# Fitting an antibody to a YtkA-like domain

The surface this antibody covers is a patch of beta strands and neighbouring loops on a YtkA-like domain-containing protein from Bradyrhizobium. The binder is an Fv, a pair of heavy-chain and light-chain variable domains. All structures and binding outcomes here are computed predictions, not measurements.

Target sequence: MRSAGYAWYLVTIAALAASPVTAQQPPLALHIHTEHAMFQVLISPGHVGTDSFVLQLMSGDGSLLPVKEATLTLSLPGRGIAPLARKATLGGDGYWHVADVPIPQPGRWHLRIDARTASQNITLEDDVEVPAR

Starting design: VH: EVQLVQSGAEVKKPGSSVKVSCKASGGSFRTDIFSWVRQAPGQGLEWMGAIFIIFGSTNYAQKFQGRVTITADESTSTAYMELSSLRSEDTAVYYCARSTAAGSYFQYWGQGTLVTVSS VL: NFMLTQPHSVSESPGKTVTISCTRSSGSIGKHAVQWYQQRPGSAPTTVIYENNKRPSGVPDRFSGSIDSSSNSASLTISGLKTEDEADYYCQSAQPGKYNRIFGGGTKLTVL

In silico complex, binder last:
């Protein structure tokens, strides 16, 4: 199952990690999981500059949350920079998108996602290391 | 060059299942999103669902929940849509459509696959 | 659930401007991104507008999209009409809490 797939996946990851030092980093993938919710985030291209975010918003059992509104908040703690908050758009592909997000410097950015359903608000947070170009 | 090439037309009986393939070439298969959209004869477009391949997660329209299964095979760069318990109103052209992480729109479309469900 | 209502057909002469409407039956048109698709006969659709008014790379700027909150509608505007613009056009929007992507019924554009 995952063990055999992970062994081959790890070999593939090692090959990706062996990409030329001058090559752009691959997109950043996050999995933010609690017993109550599971949010998955892809950040492209995944470095300083203008990035696009794609969000998959699930309950803890992996089923889709009936999200009506989602907001992405980014901050870089310790730099005196006000948090940047952006509303996500449910795209034509059925996933939540935040386009044209400026990430002006590298570092350990704090990412927060607020998802509102008819009955509750769900917040998940994680840190992500954003490399320079 | 990005291309999406779908499997050929199929004729099915009511109550059976169909599995349509969408072979992708070019681009970054793993980080892209593959959606399925159908169009009944003389009718408009209908979104069925999508797979976000890197996370292995799916998102289905409520109408198709429980009847549709969307999968992908990274080794062959192929997305699949399986629709079960077929009925005559499922007769349609089935399209795969591809979006990238950078955009919330379908940048590439397959040629379509006609599925005919006849008793 | 909601519907998107489009005119069945529109026609206009080459070089002129046409506007195709897309009226949402419930919920605010402005709260959910609107996409527009072009489908020539016998072909797969292509995207001409996403997120209300954005154009994919390669779509000419004579295609534009807009939202009118007072009529609860979106519009696709095509200026400088060319014979190659003759196609069916579909709008699409969502009700996020249900993950449904609803298309309008489509509009046949004839360029005379």
């Amino acid at each position: 199952m995952r063990s055999a797939g992970y062994a081959w996946y790890l070999v593939t990851i090692a090959a990706l990690a062996a990409s030329p030092v001058t090559a752009q980093q691959p997109p950043l993938a996050l999995h933010i999981h609690t017993e109550h919710a599971m949010f998955q985030v892809l950040i492209s291209p995944g470095h300083v500059g203008t990035d696009s975010f794609v969000l998959q918003l699930m309950s803890g059992d992996g089923s889709l949350l009936p999200v009506k509104e989602a907001t992405l908040t980014l901050s870089l703690p310790g730099r005196g920079i006000a948090p940047l908050a952006r509303k996500a758009t449910l795209g034509g592909d059925g996933y939540w998108h935040v386009a044209d997000v400026p990430i002006p410097q590298p570092g350990r950015w704090h990412l927060r996602i607020d998802a509102r359903t008819a009955s509750q608000n769900i917040t998940l947070e994680d840190d992500v290391e954003v490399p320079a170009r | 060059e990005v291309q999406l090439v779908q499997s050929g037309a199929e004729v099915k009986k009511p109550g059976s299942s169909v599995k349509v393939s969408c072979k992708a070439s070019g681009g970054s298969f793993r980080t892209d999103i593959f959606s399925w959209v159908r169009q009944a004869p003389g009718q408009g477009l209908e979104w069925m669902g999508a797979i976000f391949i890197i996370f292995g997660s799916t998102n289905y329209a409520q109408k198709f929940q429980g009847r549709v299964t969307i999968t992908a095979d990274e080794s062959t760069s192929t997305a699949y849509m399986e629709l079960s318990s077929l009925r005559s109103e499922d007769t349609a052209v089935y399209y795969c459509a591809r979006s990238t992480a950078a955009g919330s729109y379908f940048q590439y479309w397959g040629q379509g696959t006609l599925v005919t469900v006849s008793s | 659930n909601f519907m998107l209502t489009q005119p069945h057909s529109v026609s206009e002469s080459p070089g002129k401007t046409v506007t195709i409407s897309c009226t949402r039956s419930s919920g605010s048109i402005g709260k959910h991104a609107v996409q527009w698709y072009q489908q020539r006969p016998g072909s797969a659709p292509t995207t001409v507008i996403y997120e209300n008014n954005k154009r994919p790379s390669g779509v000419p700027d004579r295609f534009s999209g807009s939202i009118d909150s007072s009529s609860n509608s979106a519009s696709l505007t095509i200026s400088g009409l060319k014979t190659e613009d003759e196609a069916d056009y579909y709008c699409q929007s969502a009700q996020p809490g249900k993950y449904n992507r609803i298309f309008g019924g489509g509009t046949k554009l004839t360029v005379l």

Numbering runs sequentially along each chain, not by an antibody scheme. The target's strands present hydrophobic L42, V54, L90 and Y95 alongside polar Q40, Q56 and H97, while its loops contribute L64, G92 and D93.

At the start, heavy-chain CDR-H2 lies against the strands around target L42 and Y95, CDR-H3 meets the loop at target G92, and light-chain CDR-L3 reaches target L64 and L90. Each variant makes one replacement in the working design, meaning the best design so far, and is compared with it.

## 1. Light-chain K98P

Would the antibody be predicted to bind better or worse after light-chain K98P?

Result: Better, and the replacement joins the working design.

The lysine in CDR-L3 has no lasting contact with the target, and proline only grazes target L64. Elsewhere, heavy-chain N59 gains a hydrogen bond to target Y95, and light-chain A94 settles against target L90. Proline restricts the backbone, so it may help by holding the loop in a useful shape.

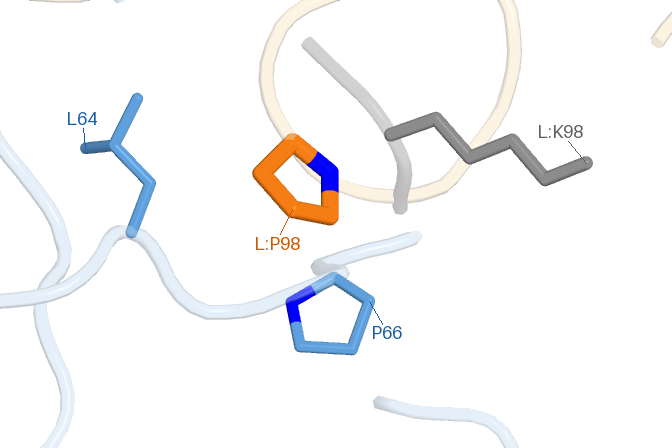
Light-chain K98P near target L64 and P66, with the old binder laid onto the new pose, the old side chain gray, the new one orange and target residues blue. Throughout, dashed lines are the polar contacts of just the one model drawn; only those that persist from model to model count as bonds in the text.

## 2. Heavy-chain S104K

Is it true that heavy-chain S104K would impair recognition of the target?

Result: Not true; predicted recognition stays about steady. The working design keeps serine.

This CDR-H3 serine rests against target H97 and forms a backbone-to-backbone hydrogen bond with target G92. Lysine keeps these contacts and adds a backbone bond to target D93. Light-chain P96 gains contact with target W96, while heavy-chain F106 loses its packing against target D93. Backbone bonds do not require a particular side chain, which may explain the tolerance.

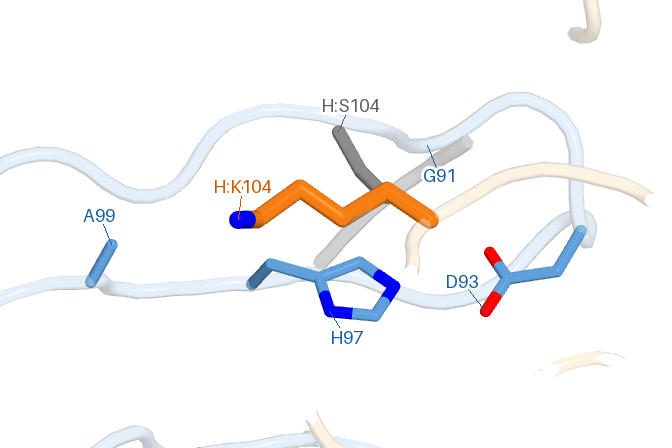
Heavy-chain S104K with target G91, D93, H97 and A99.

## 3. Light-chain P98N

Does light-chain P98N raise, lower or preserve binding?

Result: It lowers predicted binding sharply, so proline stays.

The faint touch on target L64 disappears, and asparagine finds no stable partner. Across the interface, heavy-chain F55 loses contact with target L42 as heavy-chain A101 gains it. With both lysine and asparagine trailing proline, backbone restraint looks like the useful property here.

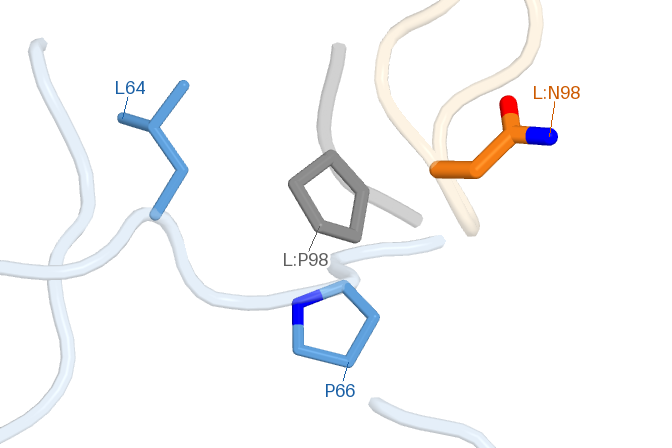
Light-chain P98N with target L64 and P66.

## 4. Heavy-chain F52Y

Does heavy-chain F52Y leave the antibody binding better or worse than the working design?

Result: Far worse, by prediction. Phenylalanine is retained.

Either ring at this CDR-H2 position sits against target L42, V54 and Y95, so the contacts do not explain the drop. One possibility is that tyrosine's hydroxyl gives up water in this hydrophobic patch without finding a hydrogen bond in return.

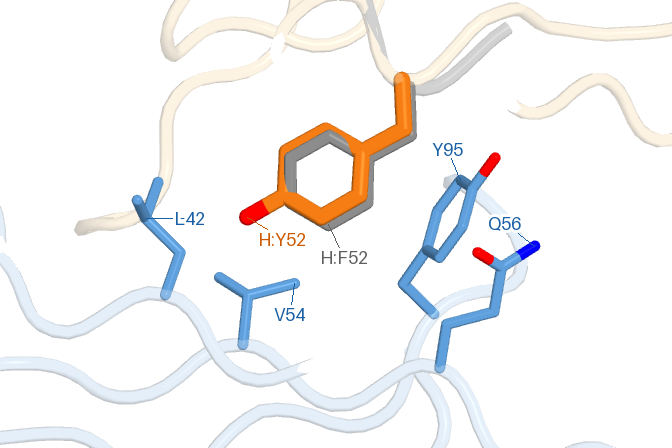
Heavy-chain F52Y among target L42, V54, Q56 and Y95.

## 5. Heavy-chain F55Y

Does heavy-chain F55Y make the antibody stickier to the target?

Result: No, it is modelled as much less sticky, and the variant is set aside.

Phenylalanine, also in CDR-H2, lies across target A29, Q40, V41 and L42. Tyrosine forms hydrogen bonds to the backbone of target L30 and V41, but its packing shrinks to target Q40. The polar bonds apparently cannot repay the loss of broad nonpolar contact.

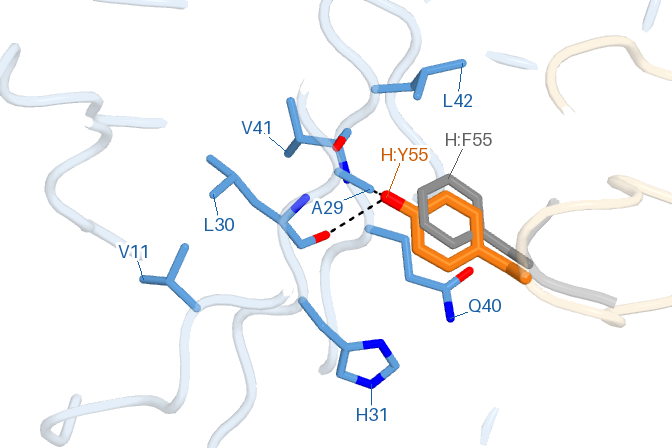
Heavy-chain F55Y with target residues including A29, L30, Q40, V41 and L42.

## 6. Heavy-chain N59F

With heavy-chain N59F, does the antibody become less sticky toward the target?

Result: Yes, far less sticky in the prediction. Asparagine remains.

This CDR-H2 asparagine touches target L64 and hydrogen-bonds to target Y95. Phenylalanine presses against both but cannot form the bond. A small polar group seems to suit this spot better than a bulky ring.

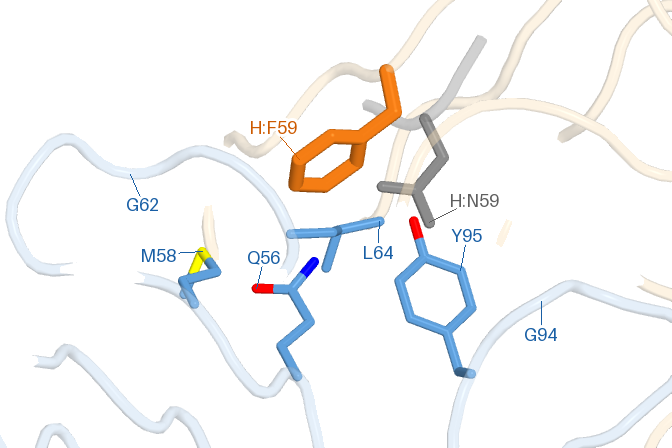
Heavy-chain N59F with target residues including Q56, L64 and Y95.

## 7. Light-chain Y99F

Would binding be better or worse after light-chain Y99F?

Result: Worse, the prediction says, so tyrosine is kept.

The CDR-L3 tyrosine leans on target L64, whereas phenylalanine makes no consistent contact. The hydrogen bond from heavy-chain N59 to target Y95 also goes. Only a hydroxyl has been removed, which suggests that it helps position the ring and its neighbours.

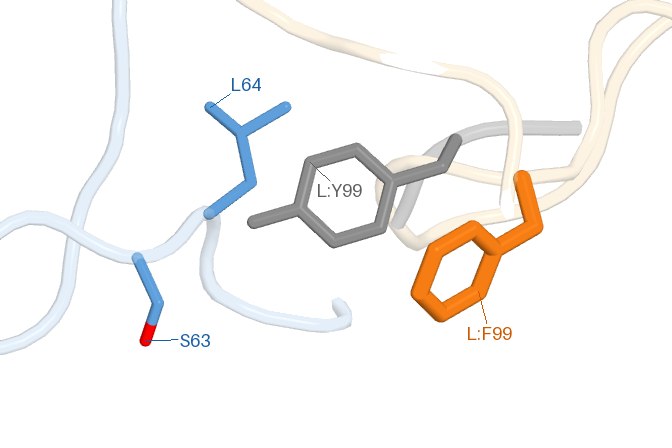
Light-chain Y99F beside target S63 and L64.

## 8. Heavy-chain I54L

Heavy-chain I54L would impair recognition of the target: true or not?

Result: True, predicted recognition is badly impaired. Isoleucine stays.

Both side chains merely brush target A29 and L42, leaving the size of the effect unexplained. Isoleucine branches closer to the backbone than leucine, and that shape may support CDR-H2 between heavy-chain F52 and F55.

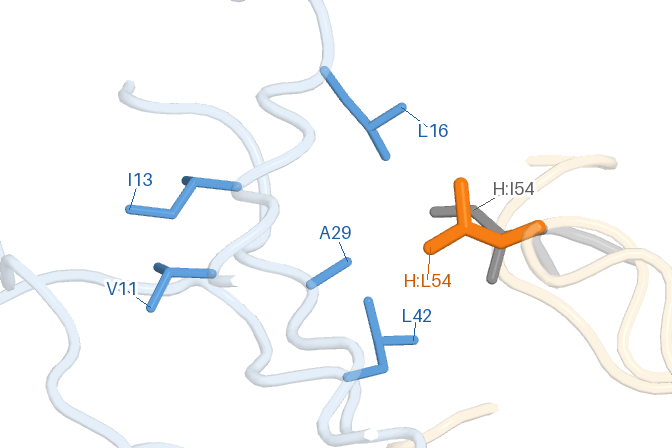
Heavy-chain I54L with target V11, I13, L16, A29 and L42.

## 9. Heavy-chain S57T

Is binding raised, lowered or preserved by heavy-chain S57T?

Result: Computed binding is roughly preserved, and the working design is unchanged.

In the working design, this CDR-H2 serine hydrogen-bonds to target Q56. Threonine keeps the bond and adds packing against the same residue. There appears to be room for its extra methyl group, but little reward.

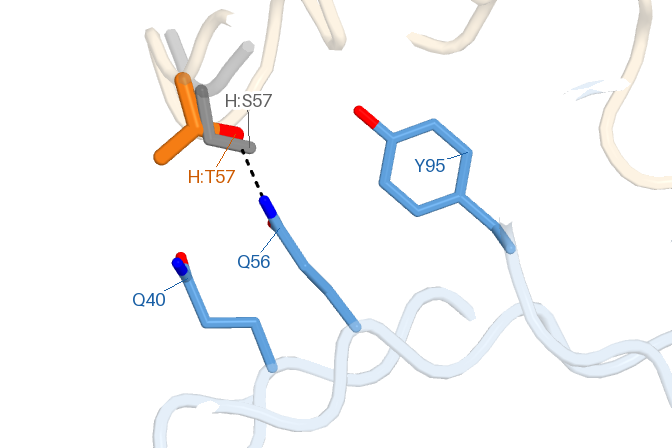
Heavy-chain S57T with target Q40, Q56 and Y95.

## 10. Light-chain H32N

Compared with the working design, does light-chain H32N bind better or worse?

Result: It is predicted to bind better, and it is carried forward.

The CDR-L1 histidine rests on target L90, which the smaller asparagine hardly reaches. Meanwhile, heavy-chain S104 gains a backbone-to-backbone hydrogen bond with target D93. Less bulk here may let the target's loop sit more comfortably against CDR-H3.

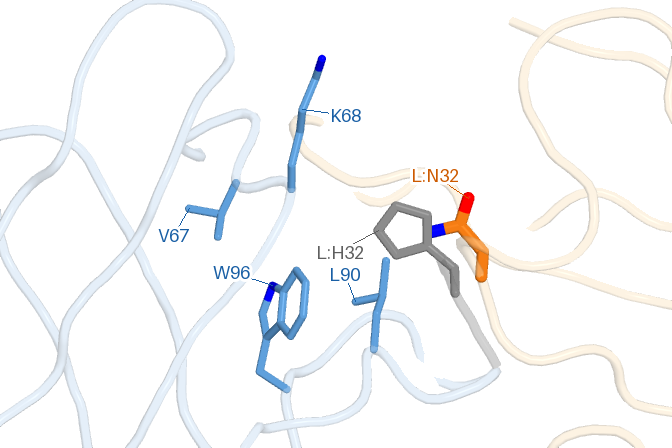
Light-chain H32N with target V67, K68, L90 and W96.

## 11. Heavy-chain G103V

Does heavy-chain G103V make the antibody stickier?

Result: Yes, it is expected to be stickier, and valine enters the working design.

Glycine's backbone hydrogen bond to target H97 gives way to glancing contact with target D93 and H97. The gains lie elsewhere: heavy-chain N59 hydrogen-bonds to target Q56, heavy-chain S99 hydrogen-bonds to target D93, and heavy-chain A101 meets target S52. Valine is less flexible than glycine and may steady CDR-H3 in a shape that favors these contacts.

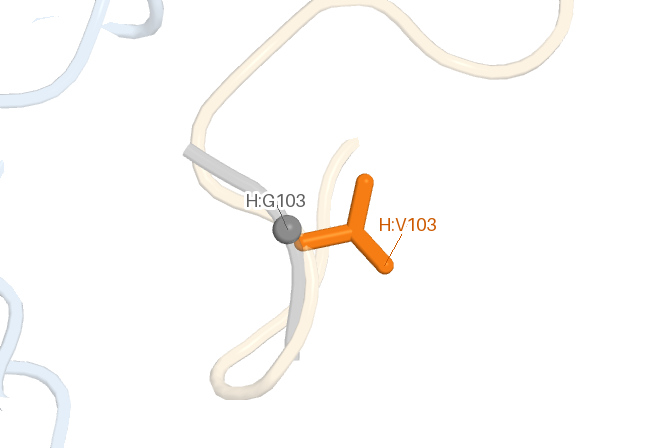
Heavy-chain G103V, with no target residue near enough to be drawn.

## 12. Heavy-chain S104D

Does the heavy-chain S104D variant become less sticky toward the target?

Result: Yes, much less sticky as computed. Serine is retained.

Serine now pairs its backbone with target G92 and D93 and lies against target H97. With aspartate, the prediction gives no reliable arrangement, so new contacts cannot be read. Repulsion from negatively charged target D93 is a plausible cause, and would fit the earlier tolerance of lysine.

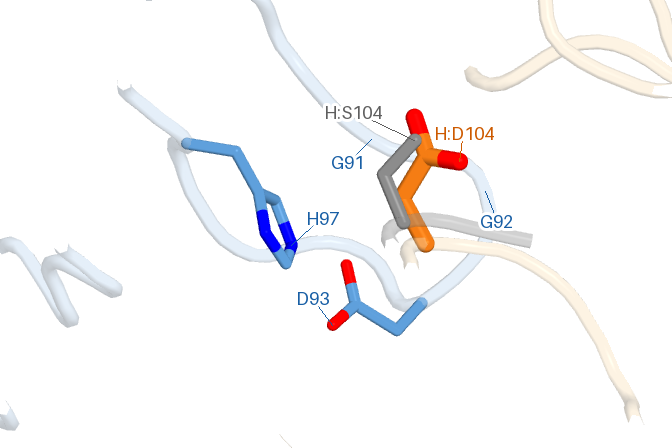
Heavy-chain S104D with target G91, G92, D93 and H97.

## 13. Heavy-chain F52Y

With light-chain H32N and heavy-chain G103V in place, would the antibody bind better or worse after heavy-chain F52Y?

Result: Predicted binding is again far worse, and phenylalanine stays.

The ring still contacts target L42, V54 and Y95. This time, heavy-chain N59 loses its bond to target Q56, and heavy-chain A101 loses its packing against target S52 and V54. A large penalty in both backgrounds suggests that the hydroxyl itself fits poorly.

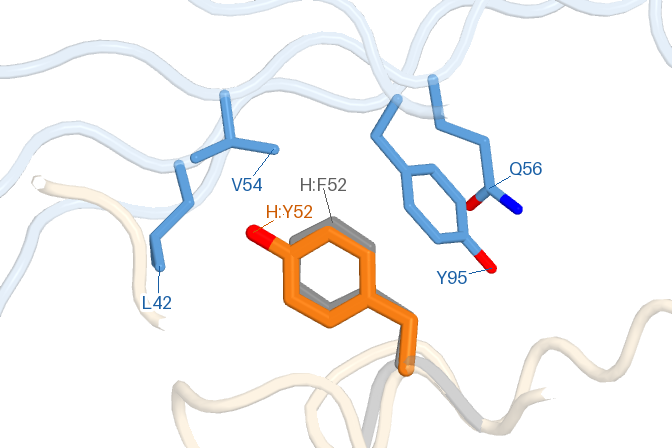
Heavy-chain F52Y with target L42, V54, Q56 and Y95.

## 14. Heavy-chain F55L

Is it true that heavy-chain F55L would impair recognition?

Result: True, modelled recognition suffers greatly, so the variant is dropped.

Leucine keeps contact with target Q40 and adds a backbone hydrogen bond to it, but gives up the ring's packing against target A29, V41 and L42. Heavy-chain I54 picks up target L42 as heavy-chain T31 loses it, and heavy-chain A101 loses target V54. Taken with tyrosine, this suggests that the site needs a side chain both flat and nonpolar.

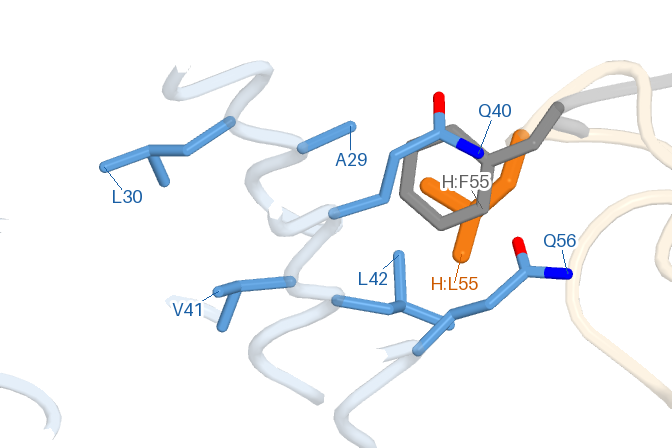
Heavy-chain F55L with target residues including A29, Q40, V41 and L42.

## 15. Heavy-chain S104L

Does heavy-chain S104L raise, lower or preserve binding?

Result: It lowers expected binding by a wide margin. Serine remains.

Leucine keeps the backbone bonds to target G92 and D93 and the contact with target H97, and also reaches target T89 and G91. Heavy-chain N59 loses its bond to target Q56, but the contacts offer no full explanation. Since lysine is tolerated, albeit in an earlier background, branching or hydrophobicity seems a likelier problem than size.

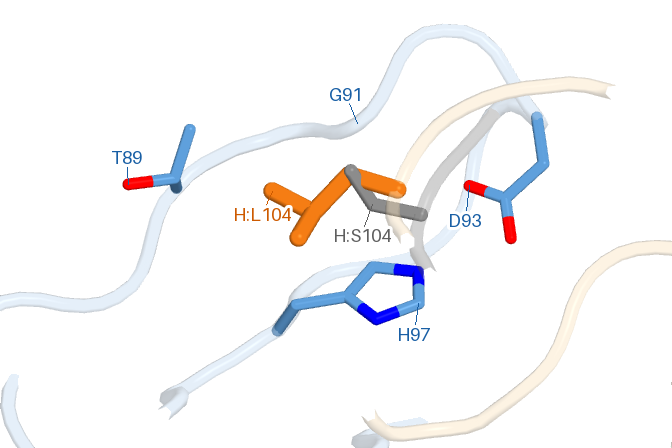
Heavy-chain S104L with target T89, G91, D93 and H97.

## 16. Heavy-chain A102H

Does heavy-chain A102H leave binding better or worse than in the working design?

Result: Worse, according to the prediction, so alanine is kept.

This CDR-H3 alanine only skims target S52, while histidine sits against it and forms a hydrogen bond. However, heavy-chain A101 loses its packing against target S52 and V54, and heavy-chain N59 loses its bond to target Q56. The larger residue may win its contact by displacing more useful ones.

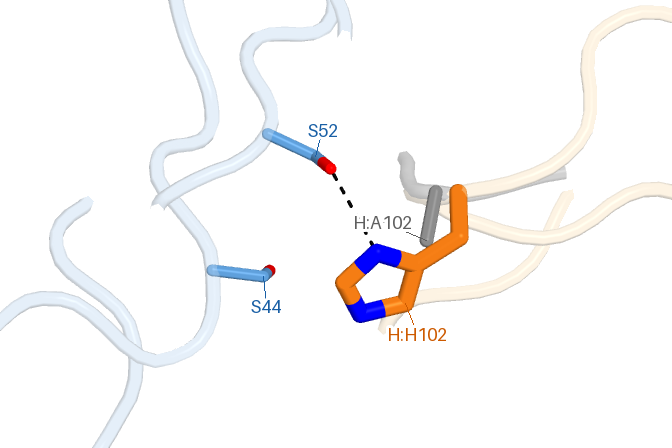
Heavy-chain A102H beside target S44 and S52.

## The best design

The best design carries light-chain K98P, light-chain H32N and heavy-chain G103V. It is predicted to bind far better than the start, and its interface is modelled with confidence.

Final sequence: VH: EVQLVQSGAEVKKPGSSVKVSCKASGGSFRTDIFSWVRQAPGQGLEWMGAIFIIFGSTNYAQKFQGRVTITADESTSTAYMELSSLRSEDTAVYYCARSTAAVSYFQYWGQGTLVTVSS VL: NFMLTQPHSVSESPGKTVTISCTRSSGSIGKNAVQWYQQRPGSAPTTVIYENNKRPSGVPDRFSGSIDSSSNSASLTISGLKTEDEADYYCQSAQPGPYNRIFGGGTKLTVL

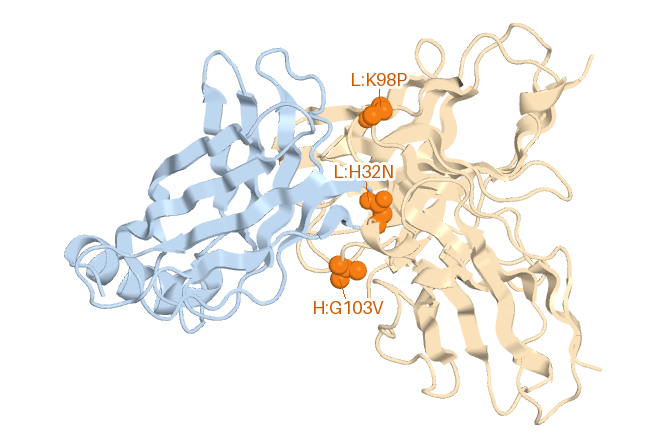
The whole final complex, with the target pale blue, the binder pale orange and side chains that differ from the start as orange spheres.

## What this target wants

On the strands, the predictions favor flat, nonpolar rings: heavy-chain F52 over target L42, V54 and Y95, and heavy-chain F55 over target A29 and Q40 to L42, with isoleucine at heavy-chain 54. Nearby they favor small polar residues, with serine or threonine at heavy-chain 57 bonding to target Q56, and heavy-chain N59 bonding to target Q56 and Y95. Light-chain Y99 covers target L64.

At the target's G92–D93 loop, the modelled interface uses backbone pairing from heavy-chain S104 and hydrogen bonds from heavy-chain S99 and light-chain Q92 and R101. The favored replacements, light-chain P98 and N32 and heavy-chain V103, hardly touch the target and seem to work by positioning other residues.

The predictions disfavor tyrosine at heavy-chain 52 or 55, leucine at heavy-chain 54 or 55, rings at heavy-chain 59 or 102, aspartate or leucine at heavy-chain 104, and giving up the proline at light-chain 98 or the hydroxyl of light-chain Y99.